The binder covers a surface of strands and loops, with a little helix, on the septation protein SpoVG from an unclassified Elusimicrobiota bacterium. Charged side chains crowd this surface, with a few aromatic and aliphatic ones among them.

The target sequence, possibly a single domain: MEITEVRITPRPEEKLKAYVDITLDSCFVVHNIRIVKLEKGLRVFMPARKKEDGTYKEIAHPITSDFRKRLEEKILAAYETKSKEIA

The starting antibody Fv: VH: EVQLLESGGGLVQPGGSLRLSCAASGFSVSDYTMGWVRQAPGKGLEWVSSIDVITDNTYYADSVKGRFTISRDNSKNTLYLQMNSLRAEDTAVYYCAKIEGLHGSSALDYWGQGTLVTVSS VL: DIQMTQSPSSLSASVGDRVTITCRASQYIDIYLNWYQQKPGKAPKLLIYSASNLQSGVPSRFSGSGSGTDFTLTISSLQPEDFATYYCQQDYDGPLTFGQGTKVEIK

Predicted starting complex, target first:
Amino acid sequence: MEITEVRITPRPEEKLKAYVDITLDSCFVVHNIRIVKLEKGLRVFMPARKKEDGTYKEIAHPITSDFRKRLEEKILAAYETKSKEIA
Amino acid sequence: EVQLLESGGGLVQPGGSLRLSCAASGFSVSDYTMGWVRQAPGKGLEWVSSIDVITDNTYYADSVKGRFTISRDNSKNTLYLQMNSLRAEDTAVYYCAKIEGLHGSSALDYWGQGTLVTVSS
Amino acid sequence: DIQMTQSPSSLSASVGDRVTITCRASQYIDIYLNWYQQKPGKAPKLLIYSASNLQSGVPSRFSGSGSGTDFTLTISSLQPEDFATYYCQQDYDGPLTFGQGTKVEIK
């Protein structure tokens, strides 16, 4: 499964830094991925439904650790590039 | 290395107030969804409240809504539960917990030792 | 809310026994079930997350299985330190809820 496009929409907020869209194999899109700045660094959150207790249930996500790692690295690299364009 | 330590429990009359504290070490309380879970004597576990990692929005069980307020102080690395209008049925050991923090995962991977709240005339 | 029902409520067993505890959800929860161990006077400790994944530092004699509505915690050879109360908990849909507990006692 190939990540064929990563689109970054920056947000001027303290924690929420961007929304992300990805395209898989040029034929399937995933919306509402988020990049969040935490004290330990930037973290990628998959699209999720928020439950009544404030916890999240992911509605689209990697099911293998290798793909999750590769996806998050590609997203964060794209974010770094986008951040340099805006600065 | 991860540690959570609750304090502030005690004996209080119905209608009274208490504030619980949960001091964290080994991680930042601002990096995770944090929550409170209680256990009445001889009973099971009940989720009470959570504070969301992304938005800092707060959430409450129906049984405590309007009476309890969860908050955190990132400079002190501490979670709080303000409990007002206490009732006998609020008598329990109160645990703070770290919620794993990945989307779709809500396992409570670290718990404090608990602090006892007794609401009695 | 999703109700979690454990069976049995209590059991007596000897060191070395194989112990099985079941947990049933009132509706479909996929694999979103966690298991905790609680010893008297202590906080719960996470054992298993997402039905079958062993938490770091938990002995391999603990295992979990199941999906959908029916789940099982197994202790393959009970040790003296395993006498405790065990709770299941769902994180499929809000609010997160716990089973009533299963107490494992020395026979």

Numbering is sequential along each chain, and each round edits the template, the best design so far. All structures and outcomes here are computed predictions, and none is measured.

## Round 1: Two tyrosines

The edits are heavy-chain Y59F and light-chain Y32H. Heavy-chain Tyr59 hydrogen-bonds to target Lys50 and lies against Lys50, Asp53 and Gly54, while light-chain Tyr32 grazes target His61. The pair seems inconsequential for predicted binding, and the template stays. Phe59 loses the hydrogen bond but keeps the packing, which suggests the ring matters more than its hydroxyl.

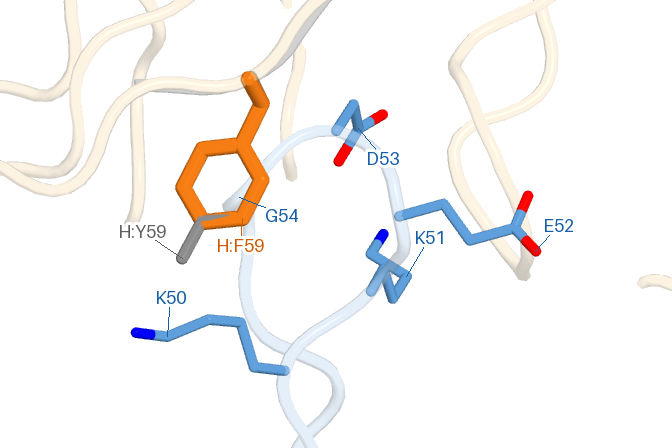
Heavy-chain Y59F beside target Lys50, Asp53 and Gly54, with the old side chain gray, the new one orange and target residues blue. Each close-up shows one of several predicted models, with close polar atoms joined by dashes; a bond that most other predictions lack is treated as absent in the text.

## Round 2: Three loops

Heavy-chain D31S/S106T comes with light-chain Y92F. Asp31 rests on target Leu38, Glu39 and Lys40, hydrogen-bonding to the backbone of the last two. Ser106 hydrogen-bonds to target Lys51 and Thr55, and Tyr92 to Lys57. Swap these in and the design ends up a weaker predicted binder, so they are dropped. No reliable pose emerges, and disturbed hydrogen bonds at any of the three sites could be responsible.

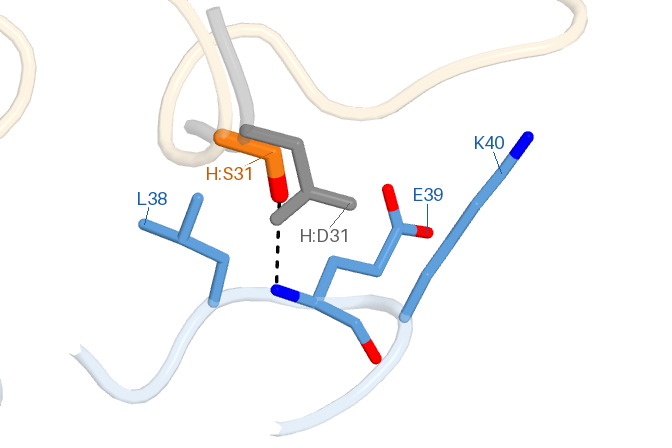
Heavy-chain D31S beside target Leu38, Glu39 and Lys40.

## Round 3: Heavy-chain Ser28

Heavy-chain S28T adds a methyl group to a serine that touches and hydrogen-bonds to target Glu39. The variant is expected to keep the template's affinity and is not adopted. Thr28 retains the packing without the hydrogen bond, so that bond appears dispensable.

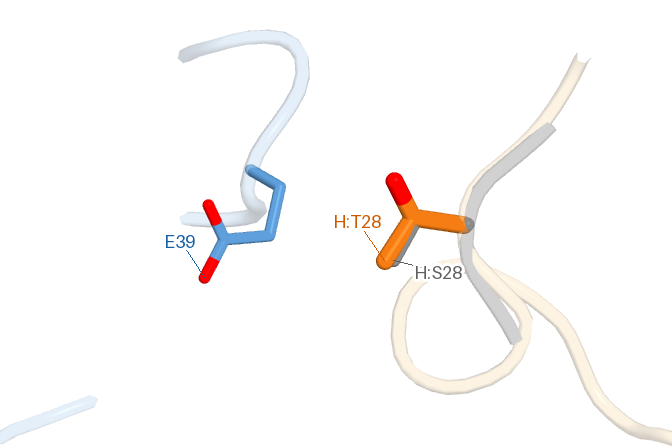
Heavy-chain S28T beside target Glu39.

## Round 4: Both third loops

Heavy-chain G101T/L102I joins light-chain D91F. Gly101 and Leu102 have no stable contacts, and Asp91 hydrogen-bonds through its backbone to target Lys51. The set seems to leave predicted binding unchanged, and the template stands. Thr101 reaches target Glu58, Ile102 brushes Arg68, and Phe91 keeps the backbone bond. Heavy-chain Glu100 also gains a salt bridge to target Arg43, so additional contacts need not mean a better design.

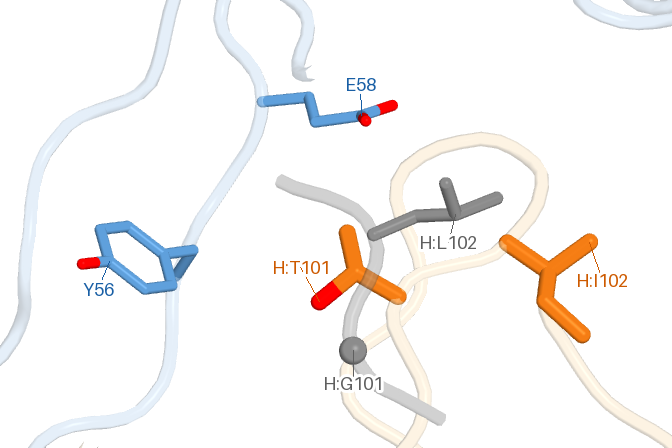
Heavy-chain G101T/L102I near target Tyr56 and Glu58, with the old binder laid onto the new pose.

## Round 5: Aromatics and a lysine

Heavy-chain Y32F/S105K comes with light-chain Y32W. Heavy-chain Tyr32 hydrogen-bonds to target Lys40, Ser105 has no lasting partner, and light-chain Tyr32 skims target His61. With these swapped in, the design is predicted to bind like the template, which is retained. Trp32 settles against target Lys57 and Lys105 hardly reaches it, while Phe32 loses contact. The gain and loss may cancel, or both may be minor.

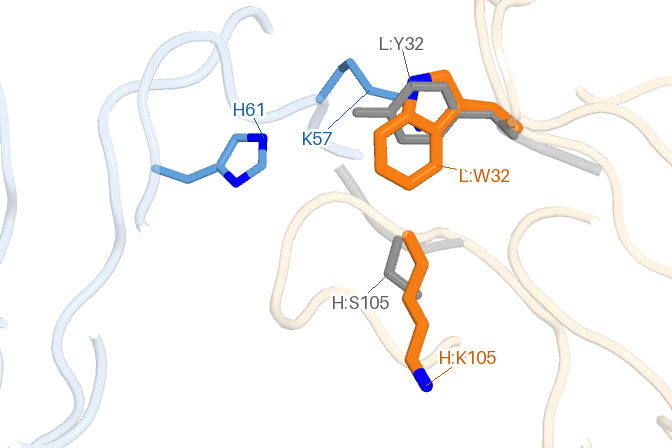
Light-chain Y32W and heavy-chain S105K near target Lys57 and His61.

## Round 6: Two leucines

The edits are heavy-chain L102R and light-chain L96Y. Leu102 has no steady contact, while Leu96 touches target Asp53 and bonds to it through its own backbone. The variant is predicted to lose affinity and is discarded, with no dependable pose to inspect. Arg102 might be repelled by nearby target Arg68, or Tyr96 might fit poorly beside Asp53.

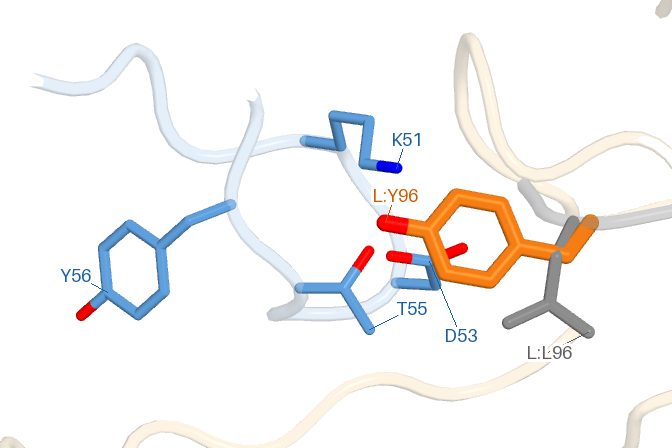
Light-chain L96Y near target Asp53 and Thr55, with the variant laid onto the earlier pose.

## Round 7: Heavy-chain Asp52 and light-chain Leu96

Heavy-chain D52E is paired with light-chain L96M. Asp52 forms a salt bridge with target Lys50 and both touches and hydrogen-bonds to Tyr56, while Leu96 meets target Asp53. The pair seems highly favorable to predicted binding and becomes the template. Heavy-chain Glu52 keeps the aspartate's interactions and adds packing along Lys50. Met96 keeps the backbone bond but loses the packing on Asp53. The longer acid may reach its partners more comfortably, though neither edit is tested alone.

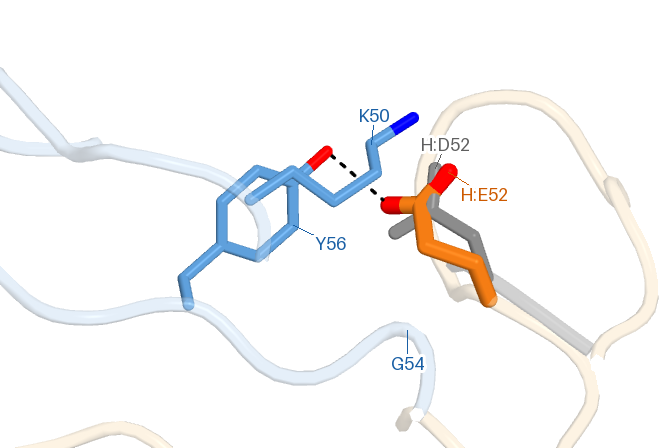
Heavy-chain D52E near target Lys50 and Tyr56.

## Round 8: Light-chain Tyr32

Light-chain Y32Q replaces a ring that now lies against target Lys57. Swap it in and predicted binding ends up level with the template, which stays. Gln32 only brushes Lys57, while light-chain Tyr92 gains a backbone hydrogen bond to that lysine. An aromatic ring seems optional here.

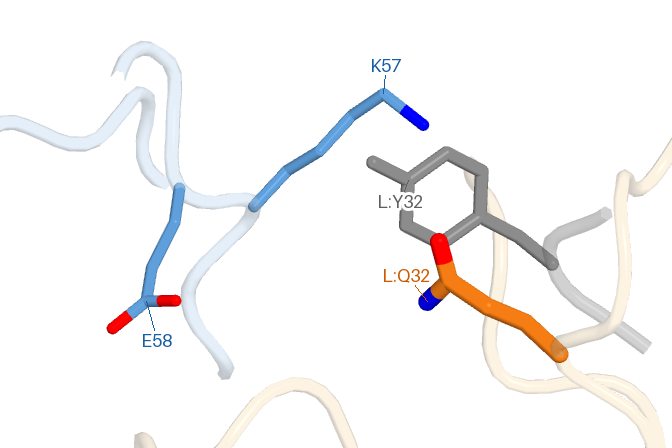
Light-chain Y32Q near target Lys57 and Glu58.

## Round 9: Two serines

Heavy-chain S50D/S106L changes two hydrogen-bonding residues. Ser50 bonds to the backbone of target Asp53, and Ser106 now bonds to the backbone of target Tyr56 while touching Thr55. The variant is expected to lose much affinity and is set aside. Its pose is uncertain, but Asp50 would bring a negative charge toward target Asp53, and a leucine side chain cannot hydrogen-bond. Either could explain the loss.

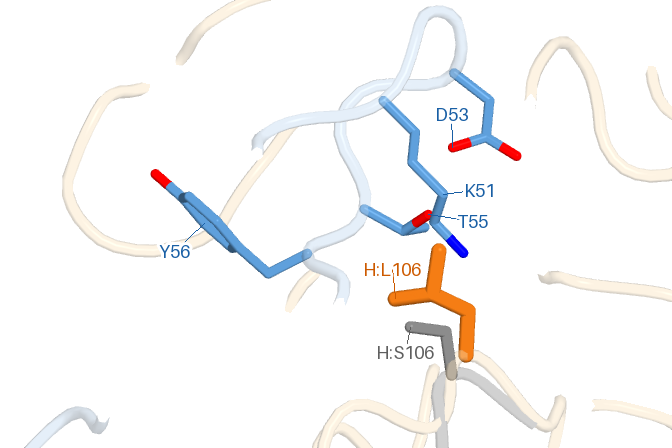
Heavy-chain S106L near target Thr55 and Tyr56, with the variant laid onto the earlier pose.

## Round 10: The first heavy-chain loop

In heavy-chain S30T/T33V, the old serine skims target Lys15, Leu38 and Glu39, and the old threonine skims Gly54. The pair seems neutral for predicted binding and is not kept. Thr30 makes a backbone hydrogen bond to Lys15. Val33 packs against target Tyr56, but heavy-chain Glu52 and Ile54 stop doing so, which looks like an even trade.

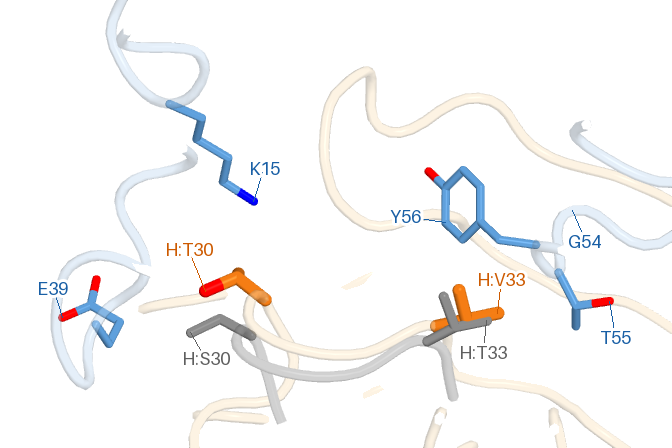
Heavy-chain S30T/T33V near target Lys15, Glu39 and Tyr56.

## Round 11: Heavy-chain Tyr59

Heavy-chain Y59R replaces a tyrosine that hydrogen-bonds to target Lys50 and covers target Glu52, Asp53 and Gly54. Swap it in and the design ends up a far weaker predicted binder, so the tyrosine stays. No convincing pose remains. Since phenylalanine is tolerated in round 1, the likely trouble is losing the ring or placing a positive charge beside Lys50.

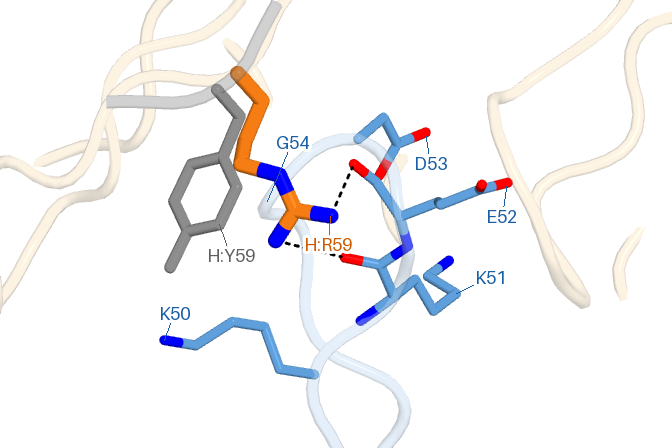
Heavy-chain Y59R near target Lys50, Glu52, Asp53 and Gly54.

## Round 12: Three light-chain positions

The edits are light-chain Y32F/D93S/M96F. Tyr32 leans on target Lys57, Asp93 forms a salt bridge with Arg49, and Met96 bonds through its backbone to Asp53. The variant is predicted to lose affinity sharply and is dropped, again without a trustworthy pose. Light-chain position 32 accepts several other side chains, so suspicion falls on removing the acid facing Arg49 or on the ring at 96.

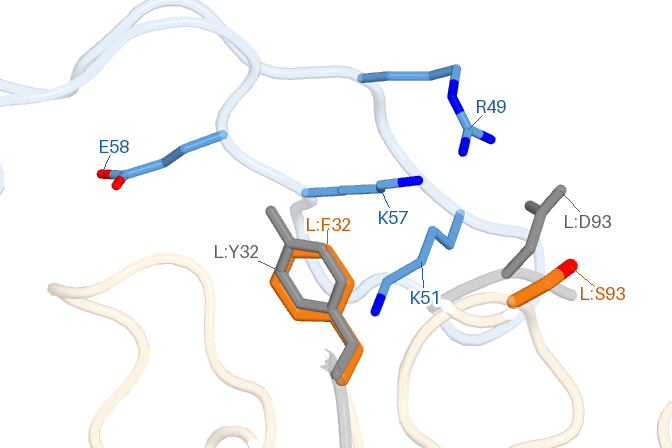
Light-chain Y32F/D93S near target Arg49 and Lys57, with the variant laid onto the earlier pose.

## Round 13: Tyrosine, glycine and methionine

Heavy-chain Y32D/G104T accompanies light-chain M96F. Tyr32 hydrogen-bonds to target Lys40, while the backbones of Gly104 and Met96 bond to target Glu58 and Asp53 respectively. The set seems to make little difference to predicted binding, and the template remains. Asp32 only grazes Lys40, Thr104 rests on target His61, and Phe96 keeps its backbone bond while packing against Asp53 and Thr55. Phenylalanine can therefore fit at 96, making D93S the likelier cause in round 12.

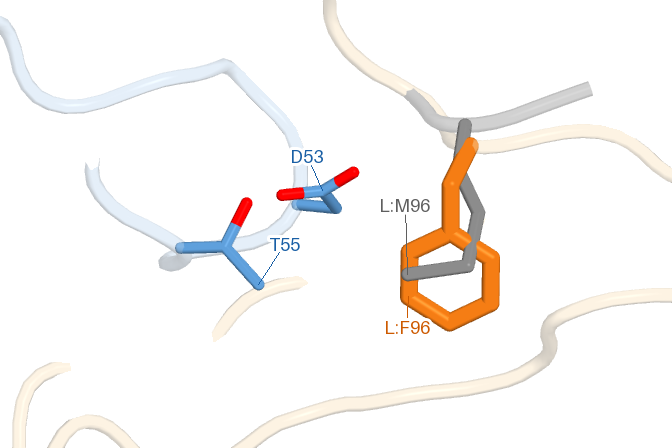
Light-chain M96F beside target Asp53 and Thr55.

## Round 14: Heavy-chain Ser28 and Asp31

Heavy-chain S28Q/D31P alters a serine touching target Glu39 and the aspartate that holds the target's Leu38 to Lys40 loop. With these swapped in, the design ends up a much weaker predicted binder and is not carried forward. The pose is unresolved. Proline cannot supply the aspartate's side-chain hydrogen bonds and may distort the binder's loop, though Gln28 could also contribute.

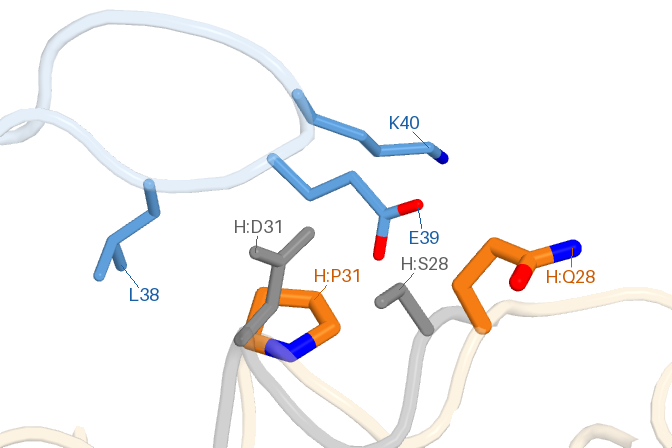
Heavy-chain S28Q/D31P near target Leu38, Glu39 and Lys40.

## Round 15: Heavy-chain Gly101

Heavy-chain G101T now appears alone, replacing a glycine with no stable contact. The variant is predicted to gain affinity and becomes the template. Thr101 packs against target Glu58, heavy-chain Gly104 pairs backbone to backbone with Glu58, and heavy-chain Asp31 gains a backbone bond to target Arg43. Threonine may steady the loop as well as add contact. In round 4, its companions or the earlier template may mask this benefit.

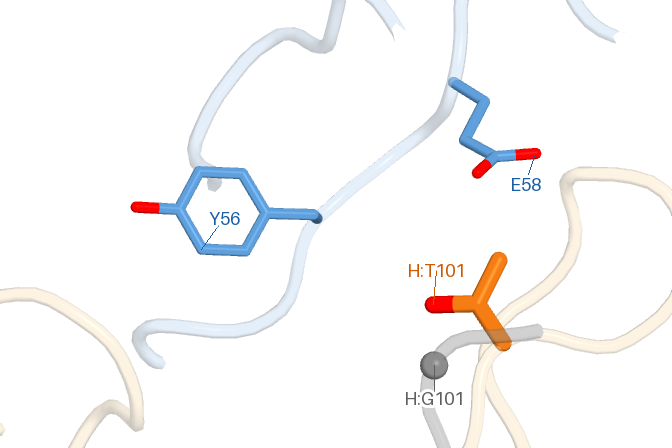
Heavy-chain G101T near target Tyr56 and Glu58.

## Round 16: Three small residues

The edits are heavy-chain S30D/S50R/G104A. Ser30 lightly touches target Lys15, Leu38 and Glu39, while Ser50 and Gly104 bond to the backbones of target Asp53 and Glu58 respectively. The set seems strongly unfavorable to predicted binding and is discarded. Without a credible pose, the cause is uncertain. Threonine is tolerated at 30 and 104, so crowding by Arg50 is a reasonable suspect, although Asp30 might also repel Glu39.

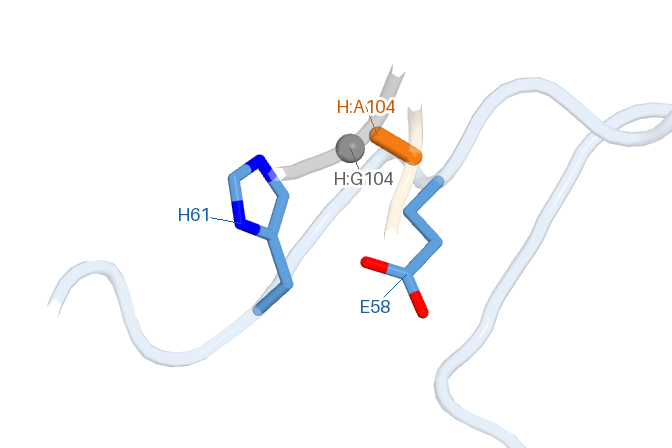
Heavy-chain G104A near target Glu58 and His61, with the variant laid onto the earlier pose.

## Round 17: Three glutamates

Heavy-chain Y32E/D56E joins light-chain D93E. Tyr32 now grazes target Arg43, Asp56 grazes Lys15, and Asp93 forms its salt bridge with Arg49. Swap these in and the design is expected to bind like the template, which is kept. Glu93 preserves the bridge, suggesting that either acid serves, and Glu56 stays marginal. Glu32 adds a salt bridge to Arg43 without evident benefit.

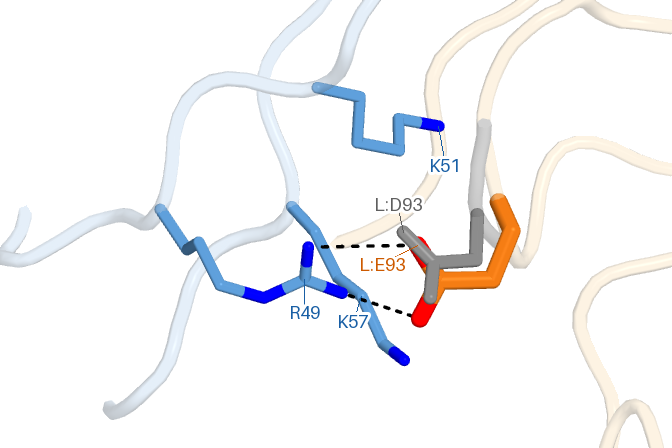
Light-chain D93E near target Arg49, Lys51 and Lys57.

## Round 18: Heavy-chain Ser28, Ser106 and Ala107

In heavy-chain S28T/S106N/A107V, Ser28 touches target Glu39, Ser106 touches Thr55 and bonds to the Tyr56 backbone, and Ala107 has no steady contact. The variant is expected to gain affinity and becomes the template. Asn106 keeps the serine's contacts and adds a hydrogen bond to Thr55, Thr28 extends to target Lys40, and Val107 remains off the interface. S28T alone is neutral in round 3, so Asn106 is a plausible contributor, but it is not isolated.

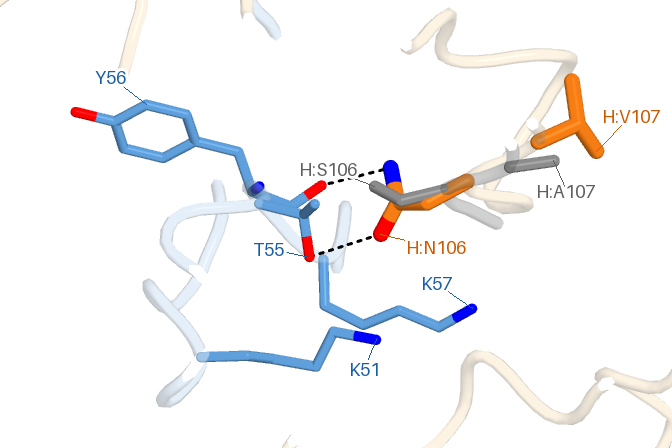
Heavy-chain S106N/A107V near target Thr55, Tyr56 and Lys57.

## What the target wants

The best design carries heavy-chain S28T/D52E/G101T/S106N/A107V and light-chain L96M. It is predicted to bind far better than the starting antibody, with a confidently modelled interface.

Its sequence: VH: EVQLLESGGGLVQPGGSLRLSCAASGFTVSDYTMGWVRQAPGKGLEWVSSIEVITDNTYYADSVKGRFTISRDNSKNTLYLQMNSLRAEDTAVYYCAKIETLHGSNVLDYWGQGTLVTVSS VL: DIQMTQSPSSLSASVGDRVTITCRASQYIDIYLNWYQQKPGKAPKLLIYSASNLQSGVPSRFSGSGSGTDFTLTISSLQPEDFATYYCQQDYDGPMTFGQGTKVEIK

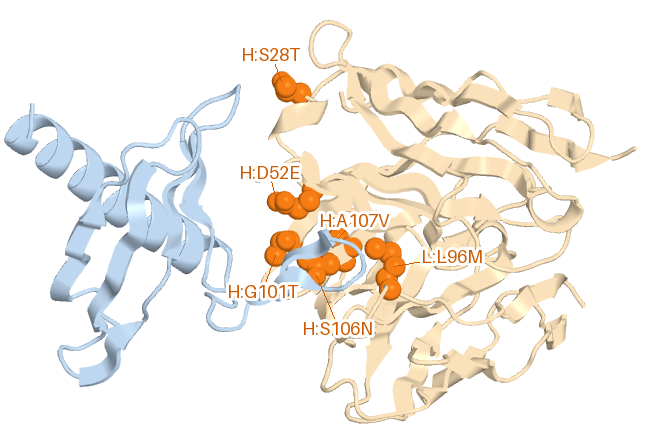
The final complex, with the target pale blue, the binder pale orange and side chains that differ from the start as orange spheres.

The predictions favor a close fit around target Arg49 to Glu58. They favor acids facing its basic residues: heavy-chain Glu52 at Lys50, and aspartate or glutamate at light-chain 93 for Arg49. The target turn around Asp53 suits an aromatic ring at heavy-chain 59, a small serine at heavy-chain 50, and a nonpolar residue such as methionine at light-chain 96.

Further along, the predictions favor a compact hydrogen-bonding residue such as asparagine at heavy-chain 106, facing Thr55 and Tyr56, and threonine at heavy-chain 101 against Glu58. Heavy-chain Asp31 holds the backbone of target Glu39 and Lys40, while heavy-chain Val53 and Ile54 provide nonpolar cover for target Phe45, though these two are never varied. Position 32 on either chain accepts varied side chains.

The clearest thing to avoid is arginine at heavy-chain 59. On evidence from combined edits only, the predictions also disfavor charge at heavy-chain 50, leucine at heavy-chain 106, and removing the acid from heavy-chain 31 or light-chain 93.